Interviewer: An arginine on one of the target's strands is hydrogen-bonded by three residues of a single antibody loop. The target is the LytTr DNA-binding region from Gemmatirosa kalamazoonensis: MYDPGTHFVMLHVEEIDWIEAAASYVRVHARDRVFVLRGTMSALEQRLDLRQFARIHRSTIVNVDRVREIRPERHGDYDIVLADGRTLRLGRAYRETLLGR

The starting antibody Fv is: VH: EVQLVQSGAEVKKPGASVKVSCEASGYTFTDYGMNWVRQATGQGPEWMGWMLRKEDITGYAQKFQGRVTLTGDTSISTAYMELSSLRSEDTAVYYCARGKELGPGEIVQLLDLWGRGTLVTVSS VL: DIVMTQSPSILSASVGDRVTITCRASQTIRSHLAWYQQKPAEAPKLLIYKASILQSGVPSRFSGSGSGTEFTLTISSLQPDDFGIYYCQQSISEPYNFGQGTKVEIK

Folding the sequences together gives this model.
Amino acid sequence: MYDPGTHFVMLHVEEIDWIEAAASYVRVHARDRVFVLRGTMSALEQRLDLRQFARIHRSTIVNVDRVREIRPERHGDYDIVLADGRTLRLGRAYRETLLGR
Amino acid sequence: EVQLVQSGAEVKKPGASVKVSCEASGYTFTDYGMNWVRQATGQGPEWMGWMLRKEDITGYAQKFQGRVTLTGDTSISTAYMELSSLRSEDTAVYYCARGKELGPGEIVQLLDLWGRGTLVTVSS
Amino acid sequence: DIVMTQSPSILSASVGDRVTITCRASQTIRSHLAWYQQKPAEAPKLLIYKASILQSGVPSRFSGSGSGTEFTLTISSLQPDDFGIYYCQQSISEPYNFGQGTKVEIK
């Protein structure tokens, strides 16, 4: 359940597919809706269940239940393919958050 | 009536700065995102950034990070875009445009209201 | 960045024709696509949002379809007022960039 800063919006954590950082805010992708809220990836990571969510890049958190494929790239890098076909980059510094599961 | 009124055309030399104003009327300024989009002659629009005063949010296209500053004055419902270190390729029409909100907290960059544009010419 | 590519770049058509313009995204944007019309010396005007929803005041001859990476704008019977340049824009991730445009002109 995720509150994007309004009293009238209740967002269940299982609806969240992935979260991305912008400069001063984050975008929460929940099904076909996108919510904006002020915050940082680090603060959000501390509030999320790490069994359900993994930080895969300095600017990206993914719901692990939405990961369809972990695809190798050049030089030992990986891409994360979500159920809807979206491809996200797995940062080298973040490999263990997902691959160590 | 709902409208966005922009400041007049500007002529600048390379290296200077320009600040374009955009006054909103007919709606609650702080409730909607204000976007800035520029368009050079014969080219497509280019999104520069946005702000939402209600949540104290700003966002910038990476291309303009460090050169563009978006501010606003809620007491006069006016948004400002300042672009520094101007170059000749910055010559364009600069638009402010209001973003549509689809539901509470669901703010999208769907630009449903546009100003008439401000021509900024950068020449030596 | 998500790249938005439109086709064709120029479309010559007659009044009454059915016109279809395509917009492709370099990765999925789900339904977060808008279509704009721009006439000479005017600001763009929103036509379609969320891929298929008609903006208020836009004639019903305009329609949008698609999801994921491929989208179309259709004008069922082209009118004289419809000549101009059409742009798609994605709104899922920064930068919220536009396609390069499709000019619809008189044949």

How should we read what follows?

Designer: Every structure and outcome here is computed, and none is measured. That arginine is Arg27. Target residues have no prefix, while H: and L: mark the heavy and light chains, each numbered sequentially. Each trial is compared with the template, the best design so far.

Interviewer: Take H:E55Y, in CDR-H2, where the glutamate only grazes Arg38.

Designer: It is predicted to be neutral. The tyrosine brushes Pro4, His7 and Arg38, apparently too lightly to matter. The template stays.

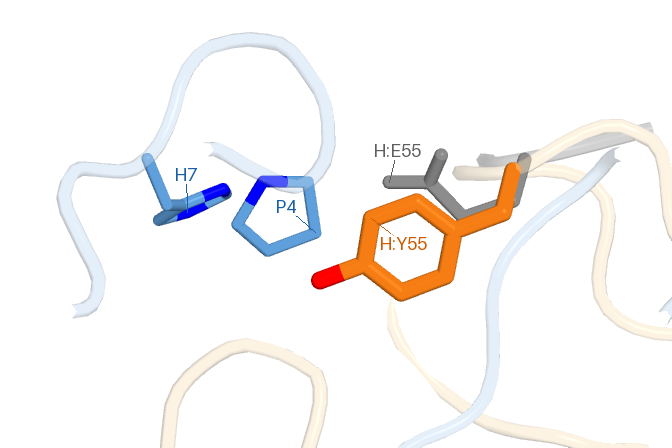
H:E55Y near Pro4 and His7, with the old side chain gray, the new one orange and target residues blue. Throughout, dashed lines are the polar contacts of just the one model drawn; the text goes by what most predictions agree on, which may be fewer bonds.

Interviewer: What about H:E106R + L:H32N? The CDR-H3 glutamate rests against Arg33 and Phe35, and the CDR-L1 histidine hydrogen-bonds to Asp32's backbone.

Designer: Predicted binding is weaker. The asparagine keeps that bond, but L:Ser31 loses its own to Asp32. The arginine gives up Phe35 and brings positive charge beside Arg33. Either edit could be responsible.

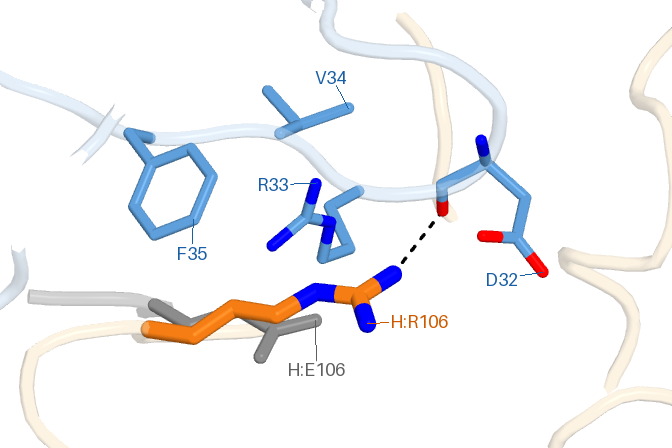
H:E106R with Asp32, Arg33, Val34 and Phe35.

Interviewer: In L:K50L + L:I92L, the CDR-L2 lysine has a salt bridge and hydrogen bond to Asp32, and the CDR-L3 isoleucine's backbone binds Arg27.

Designer: The pair is expected to hurt. L:Leu92 keeps the backbone bond and adds contact with His29, but L:Leu50 makes no lasting contact. Losing the charge pair is the likelier cause.

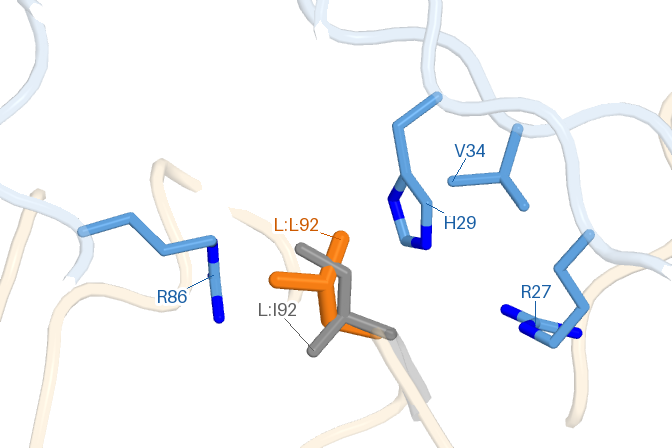
L:I92L with Arg27, His29, Val34 and Arg86.

Interviewer: And H:T58I + L:K50Y + L:S91N? Besides that lysine, this changes a threonine and a serine whose backbones bond to Ser24 and Arg27, respectively.

Designer: This variant is predicted to bind more weakly. Its placement on the target is uncertain, so contacts cannot tell us why.

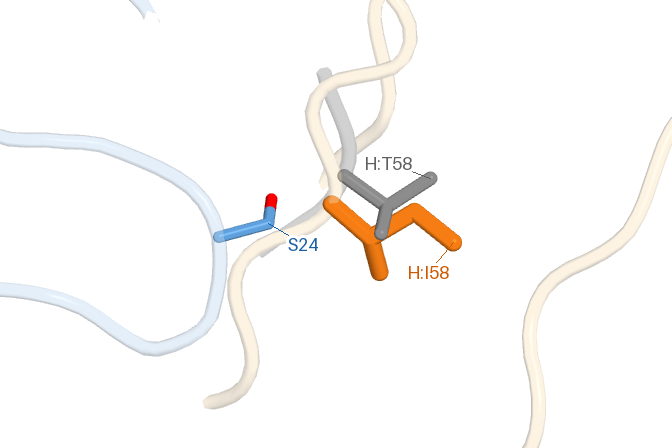
H:T58I beside Ser24.

Interviewer: L:Ser31 hydrogen-bonds to Asp32. What does L:S31R do?

Designer: Predicted binding is about the same. The arginine forms a salt bridge with Asp32 while L:Lys50 loses its own, so one partner seems simply to replace another.

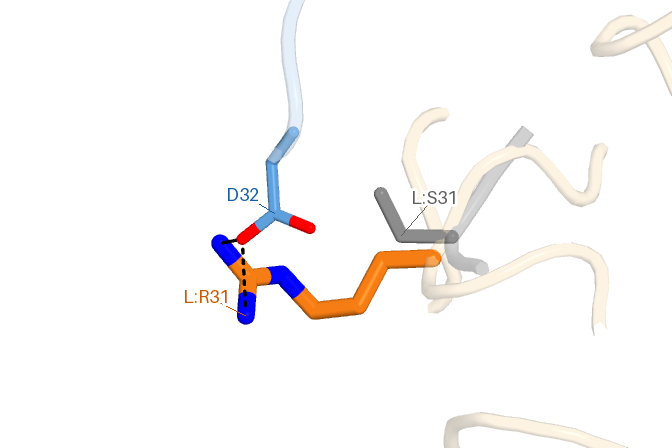
L:S31R beside Asp32.

Interviewer: H:P104N + H:G105P + H:I107L changes CDR-H3 residues that skim Val9 and the strand from Val34 to Val36.

Designer: It is predicted to diminish binding, and no reliable pose emerges. Moving a proline and removing a glycine could reshape the loop, but that is conjecture.

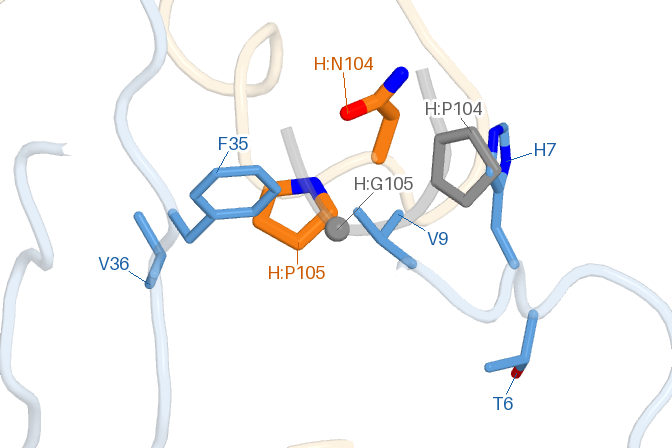
H:P104N + H:G105P near His7, Val9, Phe35 and Val36.

Interviewer: L:I92G removes the side chain from a residue whose backbone binds Arg27.

Designer: It is predicted to be neutral. Some hydrogen bonds elsewhere are lost or shift, but glycine keeps the one to Arg27, suggesting that the backbone does the work here.

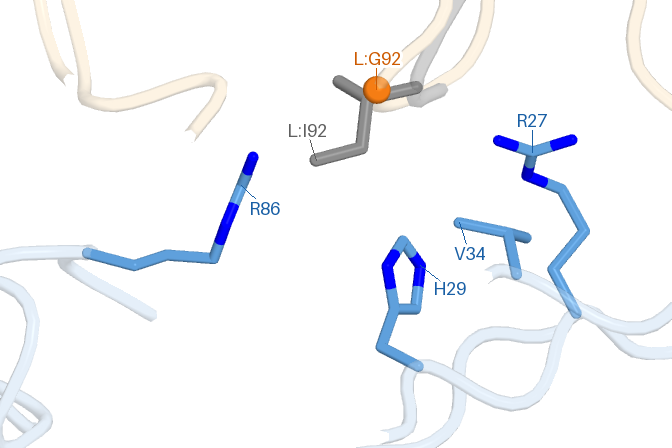
L:I92G with Arg27, His29, Val34 and Arg86.

Interviewer: How about L:H32D, at the histidine bonded to Asp32's backbone?

Designer: That is predicted to be deleterious. The new aspartate hardly reaches Asp32, and L:Ser31 also loses its bond there. Repulsion between two acids is a plausible reason. We still hold the starting template.

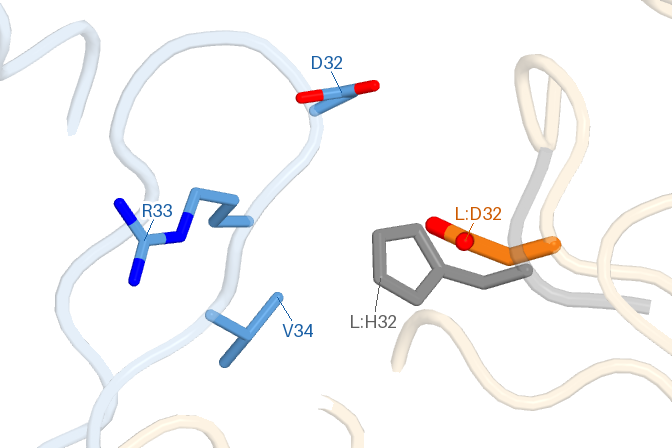
L:H32D with Asp32, Arg33 and Val34.

Interviewer: Consider H:I107F + L:R30L. The isoleucine grazes Val34 and Val36. The CDR-L1 arginine forms salt bridges with Asp17 and Asp84 and contacts Arg31 and Asp32.

Designer: The pair is predicted to bind more tightly and becomes the template. The leucine lies against Asp32 and Asp84, while the phenylalanine just brushes Val36. Exposed salt bridges can be worth little, but the contacts don't explain the gain, and neither edit can take the credit alone.

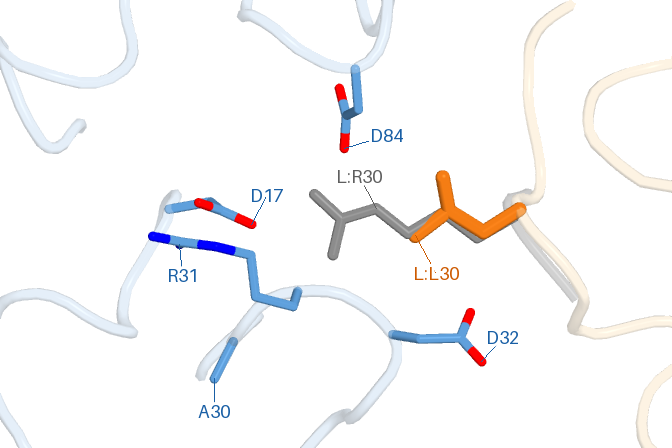
L:R30L with Asp17, Arg31, Asp32 and Asp84.

Interviewer: Then H:T58K + L:H32N? The threonine now only skims Ser24 and Tyr25, and the histidine rests on Asp32, bonded to its backbone.

Designer: Predicted binding hardly changes, so the template stays. The lysine grazes Tyr25, and the asparagine preserves the hydrogen bond, which the aspartate lost. A neutral polar group may suffice there.

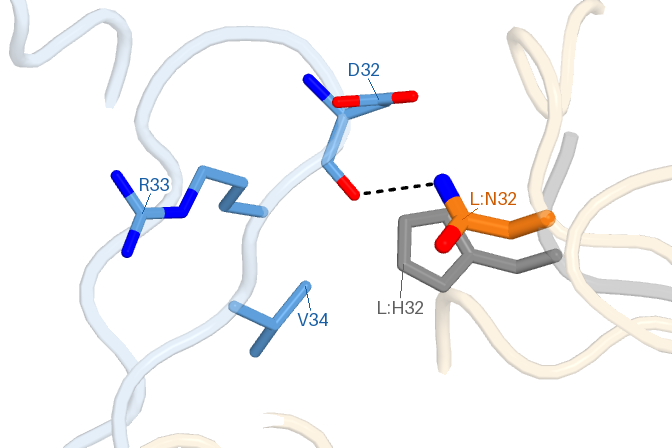
L:H32N with Asp32, Arg33 and Val34.

Interviewer: L:Tyr96, in CDR-L3, lies against Arg27 and hydrogen-bonds to it. What happens with L:Y96F?

Designer: Predicted binding is far weaker, with no dependable pose. Phenylalanine lacks the hydroxyl, which may help anchor this particular template, though there are no reliable contacts to confirm that.

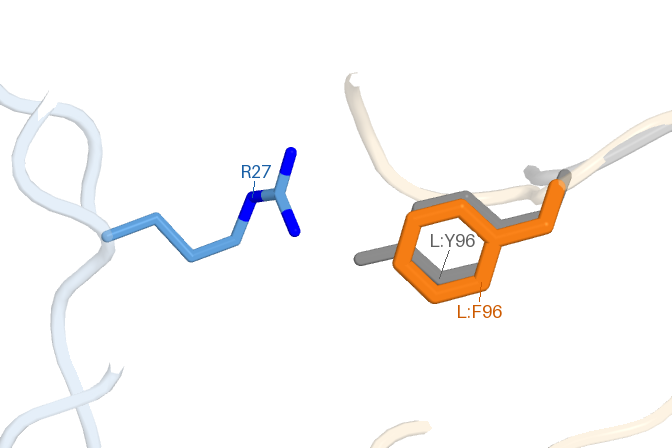
L:Y96F beside Arg27, with the variant laid onto the template's pose.

Interviewer: Take H:E55Y + H:G105L + H:L110D. The glutamate now bonds to Gly5's backbone, the glycine pairs backbone to backbone with Val36, and the leucine has no lasting contact.

Designer: Together they are predicted to boost binding, and all three enter the template. H:Leu105 keeps the Val36 bond and adds hydrophobic contact with Val9. H:Tyr55 grazes Arg38, H:Asp110 makes no stable contact, and H:Asp56 regains a backbone bond to Arg38. Covering Val9 is a plausible explanation, but that edit isn't isolated.

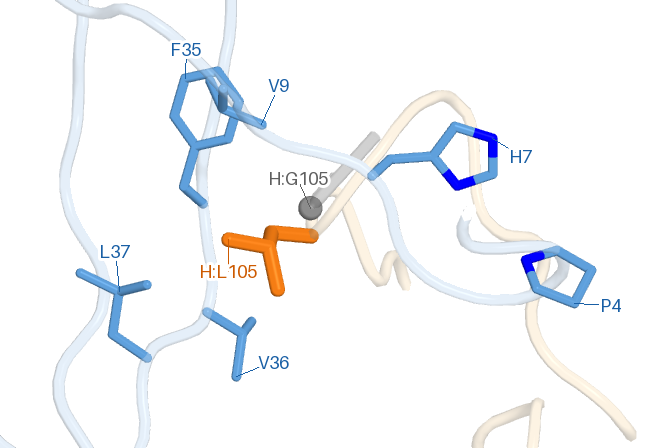
H:G105L with His7, Val9, Phe35, Val36 and Leu37.

Interviewer: What does L:Y96F do on this template, where the tyrosine still packs against and bonds to Arg27?

Designer: Here it is expected to help, and it is carried forward. The ring stays on Arg27, L:Ser91 regains its backbone bond to Arg27, L:Ser93 bonds to Glu20 again, and L:Glu94 settles against Tyr25. Perhaps the heavy-chain edits steady the complex enough to make the hydroxyl dispensable. The same edit can have opposite predicted effects in different backgrounds.

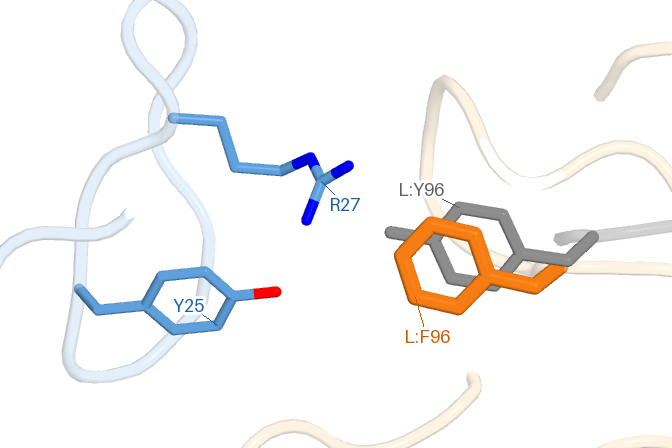
L:Y96F with Tyr25 and Arg27.

Interviewer: H:G59V replaces a CDR-H2 glycine that lightly touches Tyr25.

Designer: It is predicted to diminish binding. Valine packs against Tyr25, but H:Thr58 loses its bond to Ser24 and H:Asp56 its packing against Arg38. The added bulk probably displaces its neighbors.

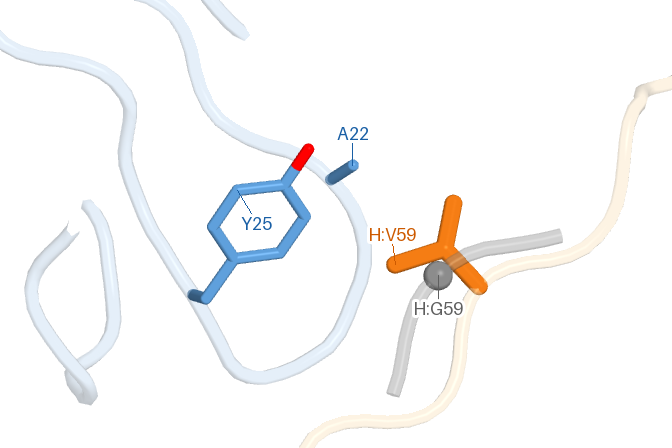
H:G59V with Ala22 and Tyr25.

Interviewer: And H:T58K + L:I92V, at residues whose backbones bond to Ser24 and Arg27?

Designer: The pair is predicted to be neutral and isn't kept. Both bonds survive, which fits their needing no particular side chain.

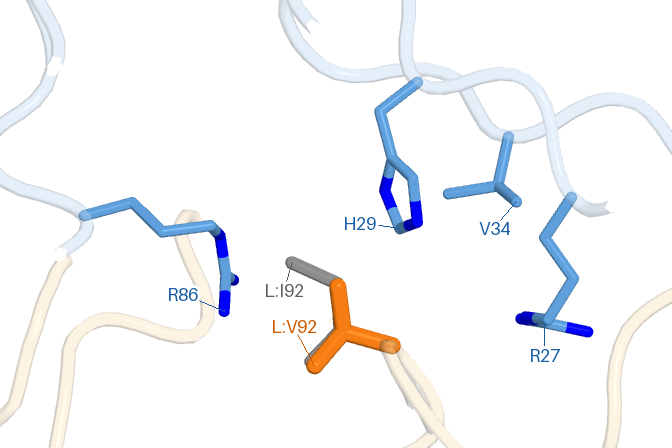
L:I92V with Arg27, His29, Val34 and Arg86.

Interviewer: H:L105W enlarges the leucine that covers Val9 and bonds to Val36.

Designer: Predicted binding stays about level, so leucine remains. Tryptophan keeps both contacts, reaches Leu37 and hydrogen-bonds to His7's backbone. The contacts don't explain why that brings no gain.

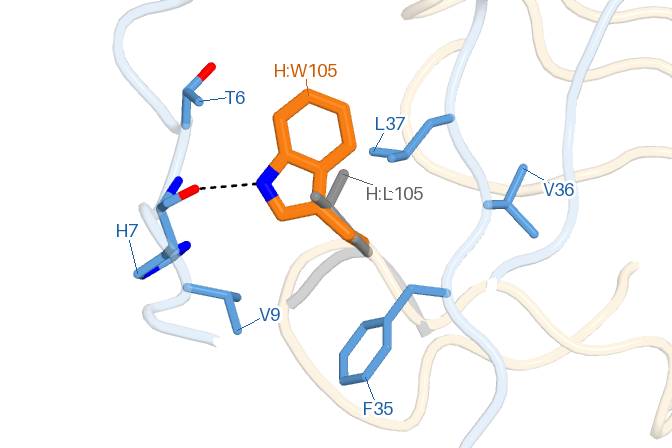
H:L105W with His7, Val9, Phe35, Val36 and Leu37.

Interviewer: Which design comes out best?

Designer: The one carrying H:E55Y + H:G105L + H:I107F + H:L110D + L:R30L + L:Y96F. It is predicted to bind far more tightly than the start, with a confidently modelled interface. Its sequence is: VH: EVQLVQSGAEVKKPGASVKVSCEASGYTFTDYGMNWVRQATGQGPEWMGWMLRKYDITGYAQKFQGRVTLTGDTSISTAYMELSSLRSEDTAVYYCARGKELGPLEFVQDLDLWGRGTLVTVSS VL: DIVMTQSPSILSASVGDRVTITCRASQTILSHLAWYQQKPAEAPKLLIYKASILQSGVPSRFSGSGSGTEFTLTISSLQPDDFGIYYCQQSISEPFNFGQGTKVEIK

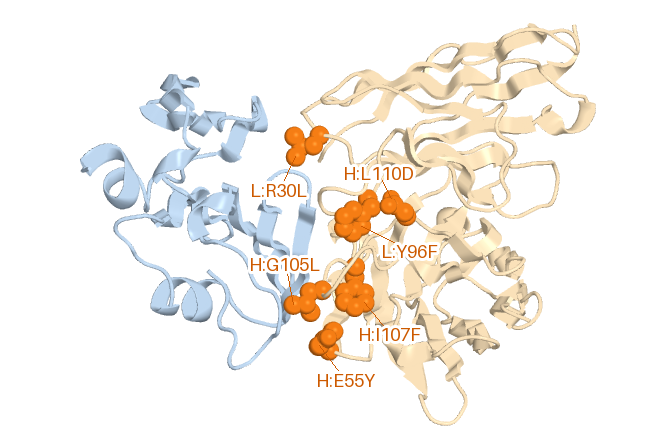
The final complex, with the target pale blue, the binder pale orange and side chains that differ from the start as orange spheres.

Interviewer: So what does this target want from a binder?

Designer: The predictions favor an aromatic ring from L:96 against Arg27, with backbone bonds from L:91 and L:92. Whether that ring needs a hydroxyl depends on the rest of the design. Around Asp32 they favor a positive charge, as from L:Lys50, and neutral hydrogen-bonding groups at L:31 and L:32, with leucine accepted at L:30.

On the heavy side, the preferred design holds Tyr25 with H:Trp50 and H:Ile57, and Arg38 with the acidic H:Asp56. Hydrophobic side chains at H:105 and H:107 cover Val9 and Val36, and leucine is large enough at H:105. The side chains at H:58 and L:92 look more forgiving.

The predictions argue against an acid at L:32 and valine's bulk at H:59. Less certainly, since these came with other edits, they disfavor removing the charge at L:50, putting arginine at H:106 and moving the CDR-H3 proline.